Researcher: The target is a DUF167 domain-containing protein from the Parcubacteria group. The site spans several strands and nearby loops, and the design is an 89-residue minibinder.

Target sequence: MYIKVLVTPSAKREKVEEKEETLVISVREPASGNRANNRVREIVALRTAHPFGKVRILTGHRSRVKMISISS

Starting binder: MTLEELVDRTSVEGMAGVAQAIVERGKEDPTPENLSRLFDLLIRMLKRYIELEKAERGEGIPSRELEDEFYAKYNPYVEEFAEVVDANQ

A model of the two together, with the target as the first chain:
């Protein structure tokens, strides 16, 4: 399963919205040190009821636009 | 032939050219609607890559391994596309 995600790091508040087929995610964590990326993985894991380890960022590690894989 | 038709018909050998066309189309029309459509085409190309590689190399090859191969091969195009999206937010 593949999910499009648009991420805003270092936001004032954490926010998750679904716009059509894209998750639009704001996280408080900064982009550096994989902190925003790991929080995004947690948010997606909780939202989709999958373990954190099943949620991978495939592309866009350094970009706001990300493709996320959820393995079954 | 549309980009959708190219994605659906391409061989693995043709995917670099299709990826480049997706990036170029995003630069030509960087509206949020078109960029979202083009991102969907990159996902469709990944799915086709997995299907074609499993057909060629065996269904037992893990999809995760093929995902990693896809991004290793096409990362320059995917990163360039991401830059187009970032520039137009």
């Amino acid at each position: 399963m593949y999910i499009k995600v648009l991420v805003t790091p270092s936001a004032k508040r954490e926010k998750v919205e679904e716009k059509e087929e894209t998750l639009v995610i704001s996280v408080r964590e900064p982009a550096s040190g994989n902190r925003a990326n790991n929080r995004v993985r947690e948010i997606v894991a909780l939202r989709t009821a999958h373990p954190f380890g099943k949620v991978r960022i495939l592309t866009g590690h350094r970009s706001r636009v990300k493709m996320i894989s959820i393995s079954s | 032939m549309t980009l959708e038709e190219l994605v659906d018909r391409t061989s693995v050998e043709g995917m670099a050219g299709v990826a480049q066309a997706i990036v170029e189309r995003g630069k030509e029309d960087p509206t949020p609607e078109n960029l979202s459509r083009l991102f969907d085409l990159l996902i469709r190309m990944l799915k086709r890559y997995i299907e074609l590689e499993k057909a060629e190399r065996g269904e037992g090859i893990p999809s995760r391994e093929l995902e990693d191969e896809f991004y290793a091969k096409y990362n320059p195009y995917v990163e360039e596309f991401a830059e187009v999206v970032d520039a137009n937010q």

Modeller: All structures and binding outcomes here are computed predictions, with no assay behind them. The binder meets the site mainly through helices 3 and 4. Each candidate is made from, and compared with, the template, meaning the best design so far.

Researcher: What does N75G do in helix 4?

Modeller: It is expected to enhance affinity greatly, and it enters the template. Neither residue touches the target steadily. Elsewhere, binder S36 gains a backbone hydrogen bond to target K4, but the contacts don't clearly explain so large a gain.

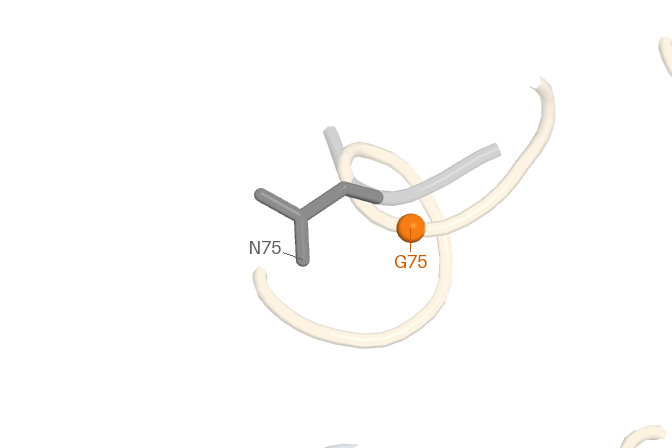
N75G, with no target residue near enough to draw; close-ups show old side chains gray, new ones orange and target residues blue. Throughout, dashed lines are the polar contacts of just the one model drawn; a bond that most other predictions lack is treated as absent in the text.

Researcher: And L46Y/D86W, in helices 3 and 4?

Modeller: That candidate is predicted to bind far more weakly, with no reliable pose. In the template, L46 rests against target Y2, while D86 hydrogen-bonds to the backbone of target R64. Bulky rings may fit poorly at either spot.

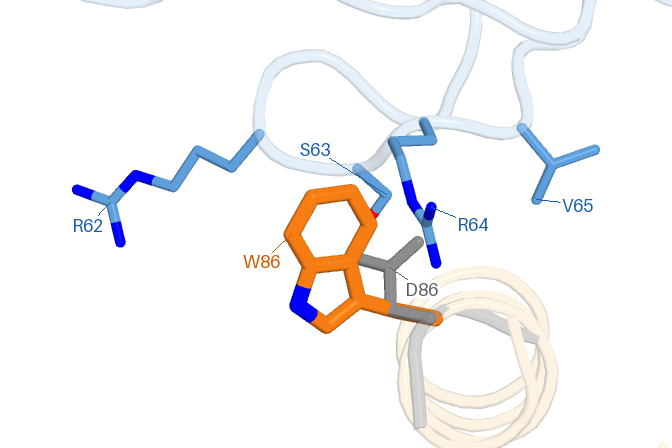
D86W laid onto the template's pose, with target R62, S63, R64 and V65.

Researcher: How about S36E/E67T, in the same helices?

Modeller: The pair is expected to hurt badly, leaving the placement uncertain. Binder S36 hydrogen-bonds to target K4. Binder E67 hydrogen-bonds to target Y2 and S69 and forms a salt bridge with target R56. Short, neutral threonine probably cannot replace that network, though either substitution could be responsible.

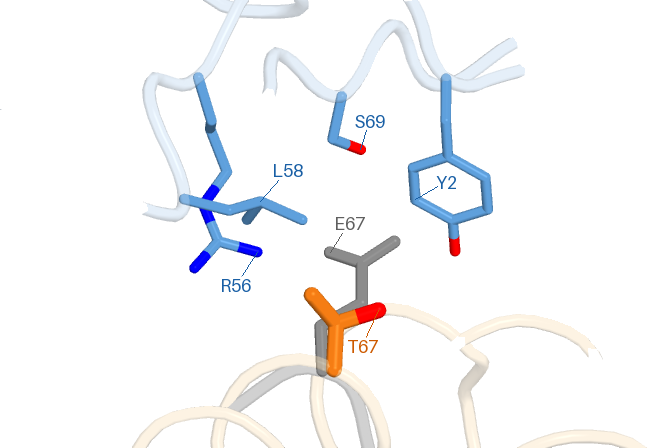
E67T laid onto the template's pose, with target Y2, R56, L58 and S69.

Researcher: What follows from E79V/D86N in helix 4?

Modeller: Much weaker predicted binding, without a dependable pose. Valine cannot make binder E79's hydrogen bond to the backbone of target G60, and asparagine lacks the charge that may suit target R64. Their effects can't be separated.

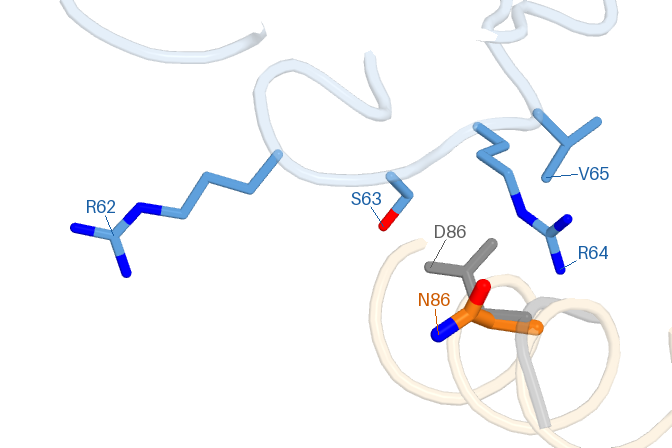
D86N laid onto the template's pose, with target R62, S63, R64 and V65.

Researcher: What about S63V/Y71V, also in the binder's helix 4?

Modeller: It is predicted to bind far more tightly and becomes the template. Binder position 63 goes from no steady contact to grazing target Y2. Binder Y71 lies against target T59, whereas valine meets target L58 too. A compact hydrophobic group may suit that strand, but neither substitution is tried alone.

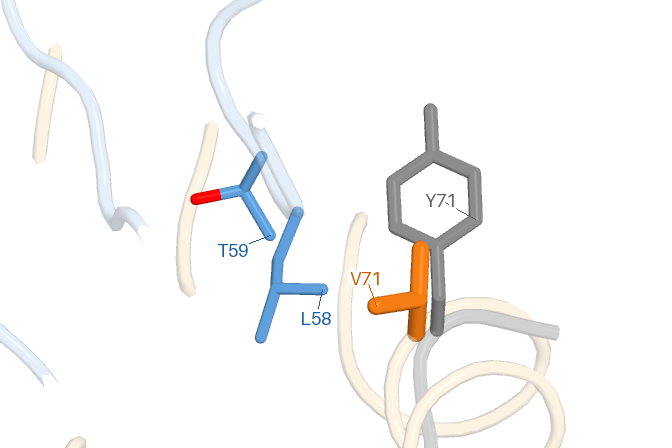
Y71V with target L58 and T59.

Researcher: And I43D/E67I?

Modeller: They are expected to reduce affinity sharply, and no convincing pose emerges. Aspartate puts a charge where binder I43, in helix 3, covers target Y2 and M67. Isoleucine cannot supply binder E67's polar bonds. Both plausibly cost something.

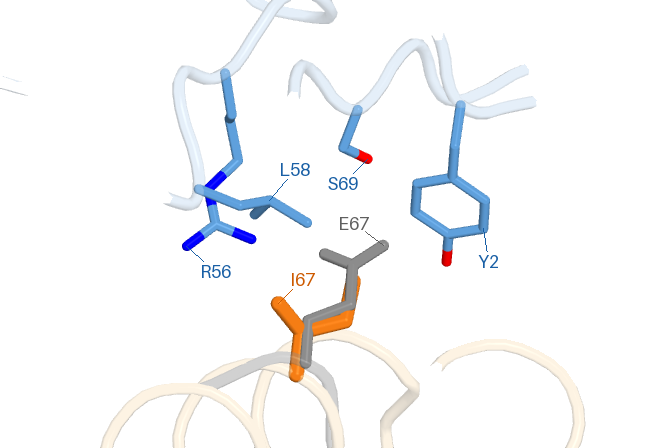
E67I laid onto the template's pose, with target Y2, R56, L58 and S69.

Researcher: How does L46I/V71I fare?

Modeller: Predicted affinity is about unchanged, so the template stays. Binder I46 keeps leucine's contact with target Y2, and binder I71 keeps target L58 but loses T59. Similar aliphatic side chains seem tolerated.

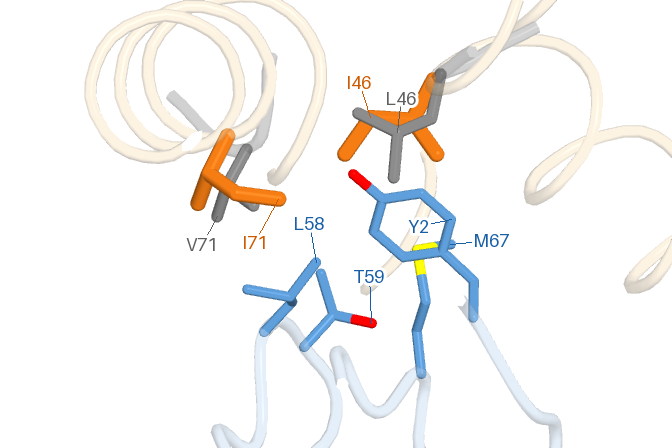
L46I/V71I with target Y2, L58, T59 and M67.

Researcher: What happens with F39D/I50W in helix 3?

Modeller: This candidate is predicted to bind much more weakly, and its position is unresolved. Binder F39 spreads over target K4, V65, K66 and M67, a surface that small, charged aspartate is unlikely to cover. Binder I50 only grazes target Y2, though tryptophan's bulk could also interfere.

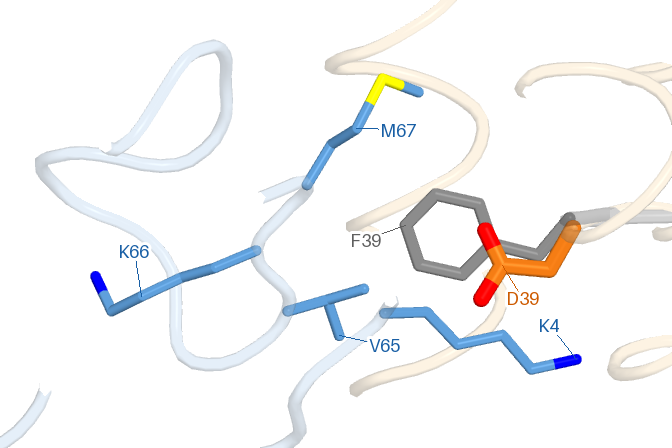
F39D laid onto the template's pose, with target K4, V65, K66 and M67.

Researcher: S36Q on its own?

Modeller: It is expected to hurt. Serine hydrogen-bonds to target K4 and the backbone of target E20, while glutamine only brushes target K4, K19, E20 and T22. The longer side chain apparently misses that geometry.

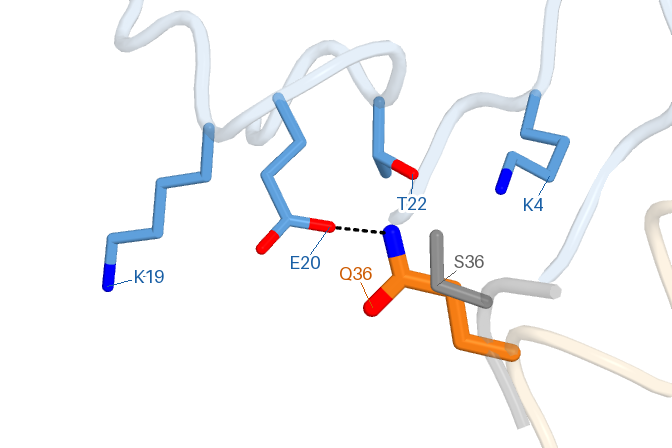
S36Q with target K4, K19, E20 and T22.

Researcher: D40K reverses a charge in helix 3. What is the effect?

Modeller: It is expected to make little difference, and the template keeps aspartate. Binder D40 forms a salt bridge with target K4 but sits near the like charge of target E21. Lysine instead hydrogen-bonds to the backbone of target E20, so gains and losses may cancel.

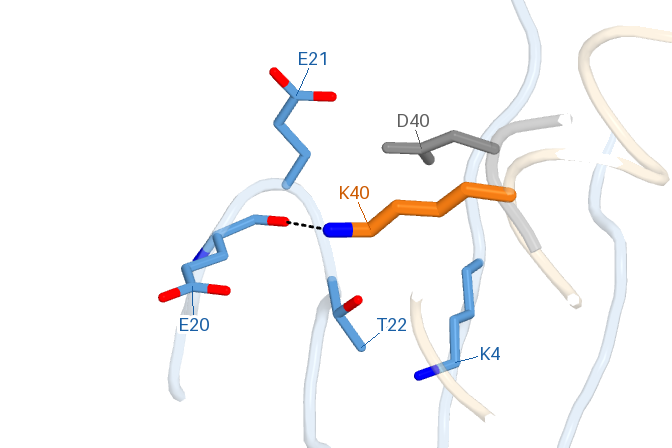
D40K with target K4, E20, E21 and T22.

Researcher: And E79L/Q89W, in helix 4 and the terminal loop?

Modeller: The pair is expected to help, and both join the template. Binder Q89 touches target L6, while tryptophan also reaches target K19, E20 and T22. Leucine gives up the hydrogen bond to target G60. The broad ring may account for the gain, but no candidate isolates it.

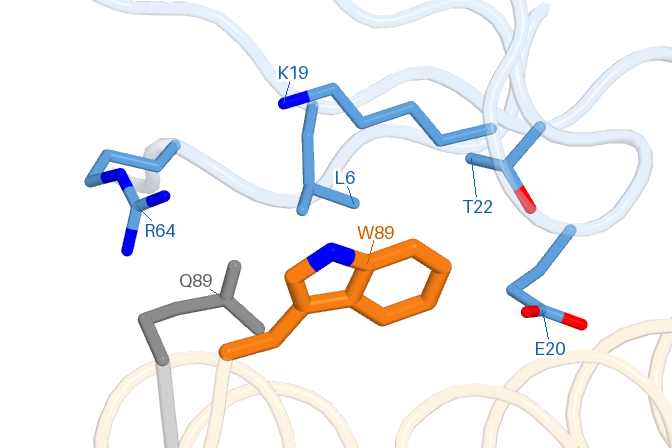
Q89W with target L6, K19, E20, T22 and R64.

Researcher: What does F39E/D68Q do?

Modeller: It is expected to reduce affinity greatly. Binder E39 gains a salt bridge with target K4 but loses the ring's contacts with target V65 and M67. In helix 4, binder Q68 loses aspartate's salt bridge with target R56. The new charge pair seemingly cannot compensate.

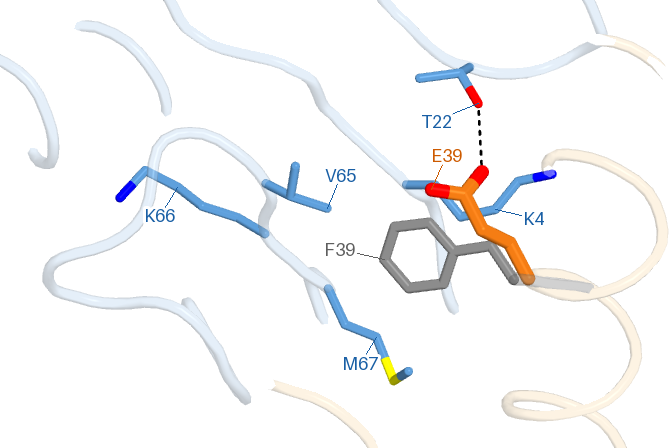
F39E with target K4, T22, V65, K66 and M67.

Researcher: How about I43F/V85D?

Modeller: Far weaker binding is predicted, and the pose shifts. Binder F43 still meets target Y2 and M67. Binder position 85, in helix 4, trades packing against target L6 and V65 for a salt bridge with target R64. Lost hydrophobic contact or the added bulk could be responsible.

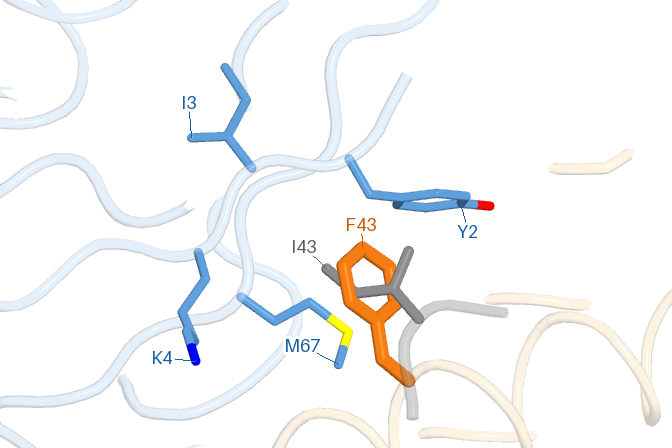
I43F with target Y2, I3, K4 and M67.

Researcher: And F39I/L46E?

Modeller: These are expected to hurt, with the binder adopting a different pose. Binder I39 retains target K4 and M67 but misses V65. Binder E46 leans on target M1 and hydrogen-bonds to the backbone of target Y2, instead of packing against that tyrosine. Both changes may thin the hydrophobic interface.

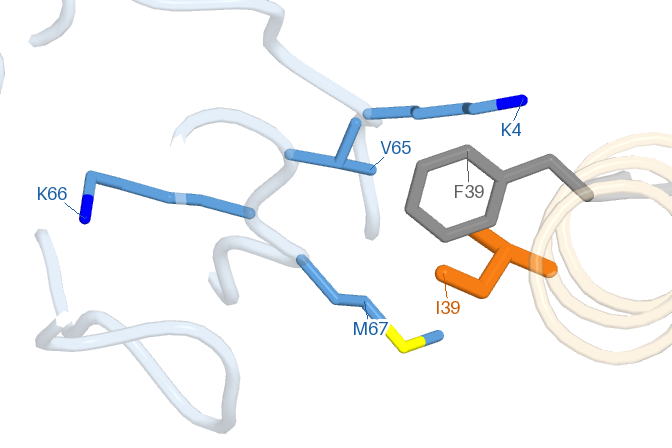
F39I with target K4, V65, K66 and M67.

Researcher: What comes of F39D/E67Y?

Modeller: Predicted affinity falls steeply, with no trustworthy placement. Aspartate removes the ring over target K4, V65 and M67, and tyrosine cannot form glutamate's salt bridge with target R56. Either loss might be enough.

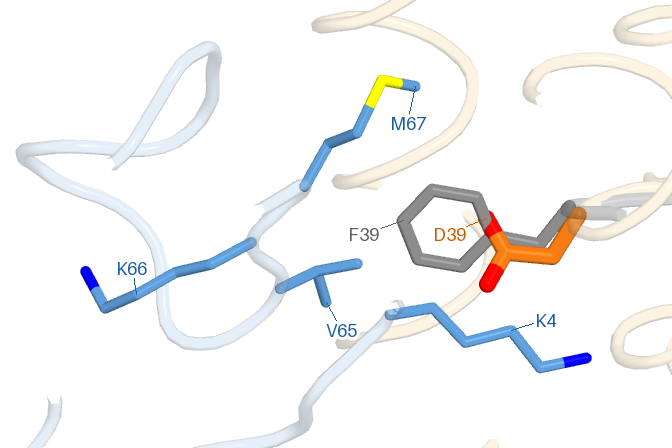
F39D laid onto the template's pose, with target K4, V65, K66 and M67.

Researcher: How does I43M/D86E compare?

Modeller: It is predicted to bind more weakly. Methionine keeps target Y2 and M67 and adds I3 and K4. Glutamate replaces the salt bridge to target R64 with hydrogen bonds to its backbone and to target S63. The lost bridge may matter, but the contacts offer no clear explanation.

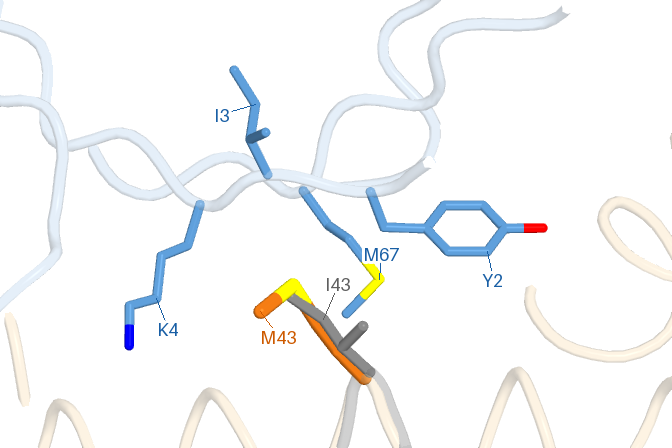
I43M with target Y2, I3, K4 and M67.

Researcher: And F39S/V85L?

Modeller: That pair is expected to hurt severely. Serine touches only target K4, giving up V65 and M67, while leucine keeps target V65 but loses L6. Binder S36 also loses hydrogen bonds to target K4 and T22. Reduced packing is a likely cause.

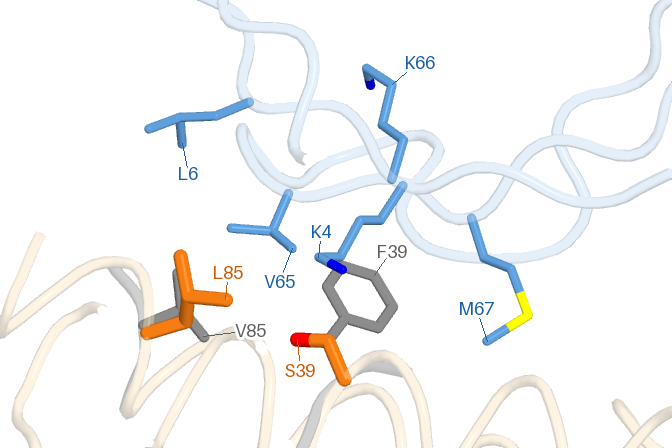
F39S/V85L with target K4, L6, V65, K66 and M67.

Researcher: What about E67N/W89Y?

Modeller: It is predicted to bind far more weakly, in a different pose. Binder N67 touches target M1 instead of Y2, R56, L58 and S69, and binder Y89 keeps none of tryptophan's contacts. Both replacements may be too small to reach the old partners.

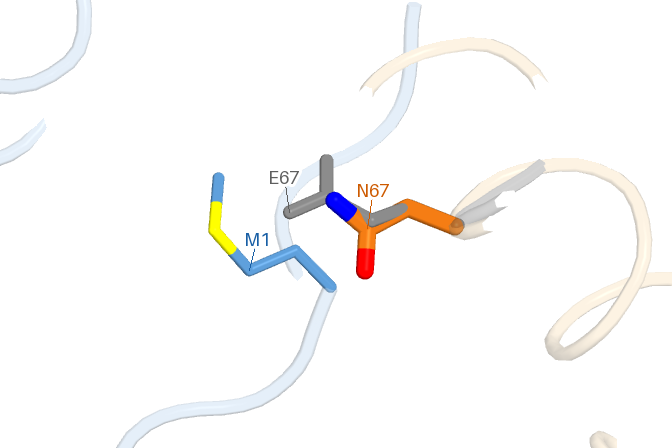
E67N with target M1, the template laid onto the new pose.

Researcher: Which design is best overall?

Modeller: The template carrying S63V/Y71V/N75G/E79L/Q89W. It is predicted to bind far more tightly than the start, with a confidently modelled interface.

Final binder: MTLEELVDRTSVEGMAGVAQAIVERGKEDPTPENLSRLFDLLIRMLKRYIELEKAERGEGIPVRELEDEFVAKYGPYVLEFAEVVDANW

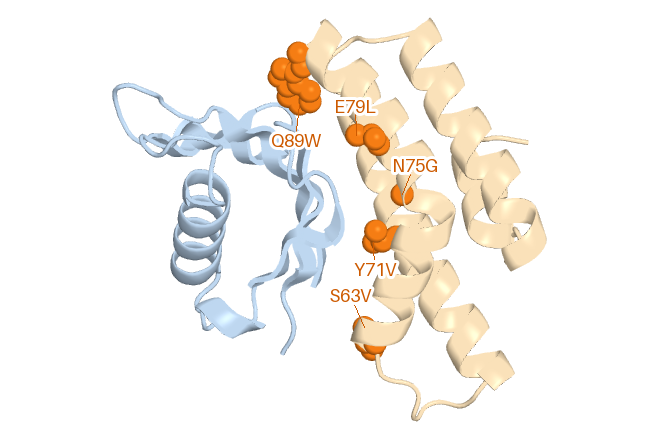
The final complex, with the target pale blue, the binder pale orange and side chains that differ from the start as orange spheres.

Researcher: So what does this target want from a binder?

Modeller: The predictions favor a hydrophobic face on helix 3: aromatic F39 over target K4, V65 and M67, with aliphatic residues at binder positions 43 and 46 against target Y2. On helix 4 they favor compact hydrophobic groups, V71 against target L58 and T59, and V85 against target L6 and V65. A broad ring at binder position 89 extends that coverage, and glycine is preferred to asparagine at 75 for reasons that remain unclear.

Around this packing, they favor a small hydrogen-bonding serine at binder position 36 and acids facing the target's arginines: binder E67 and D68 for target R56, and binder D86 for target R64. Binder E67 also hydrogen-bonds to target Y2 and S69.

They disfavor acids at the hydrophobic positions, shrinking F39, lengthening S36, and replacing E67 or D86, while binder position 40 tolerates a charge reversal. Most substitutions come in pairs, so most of these individual preferences are inferences.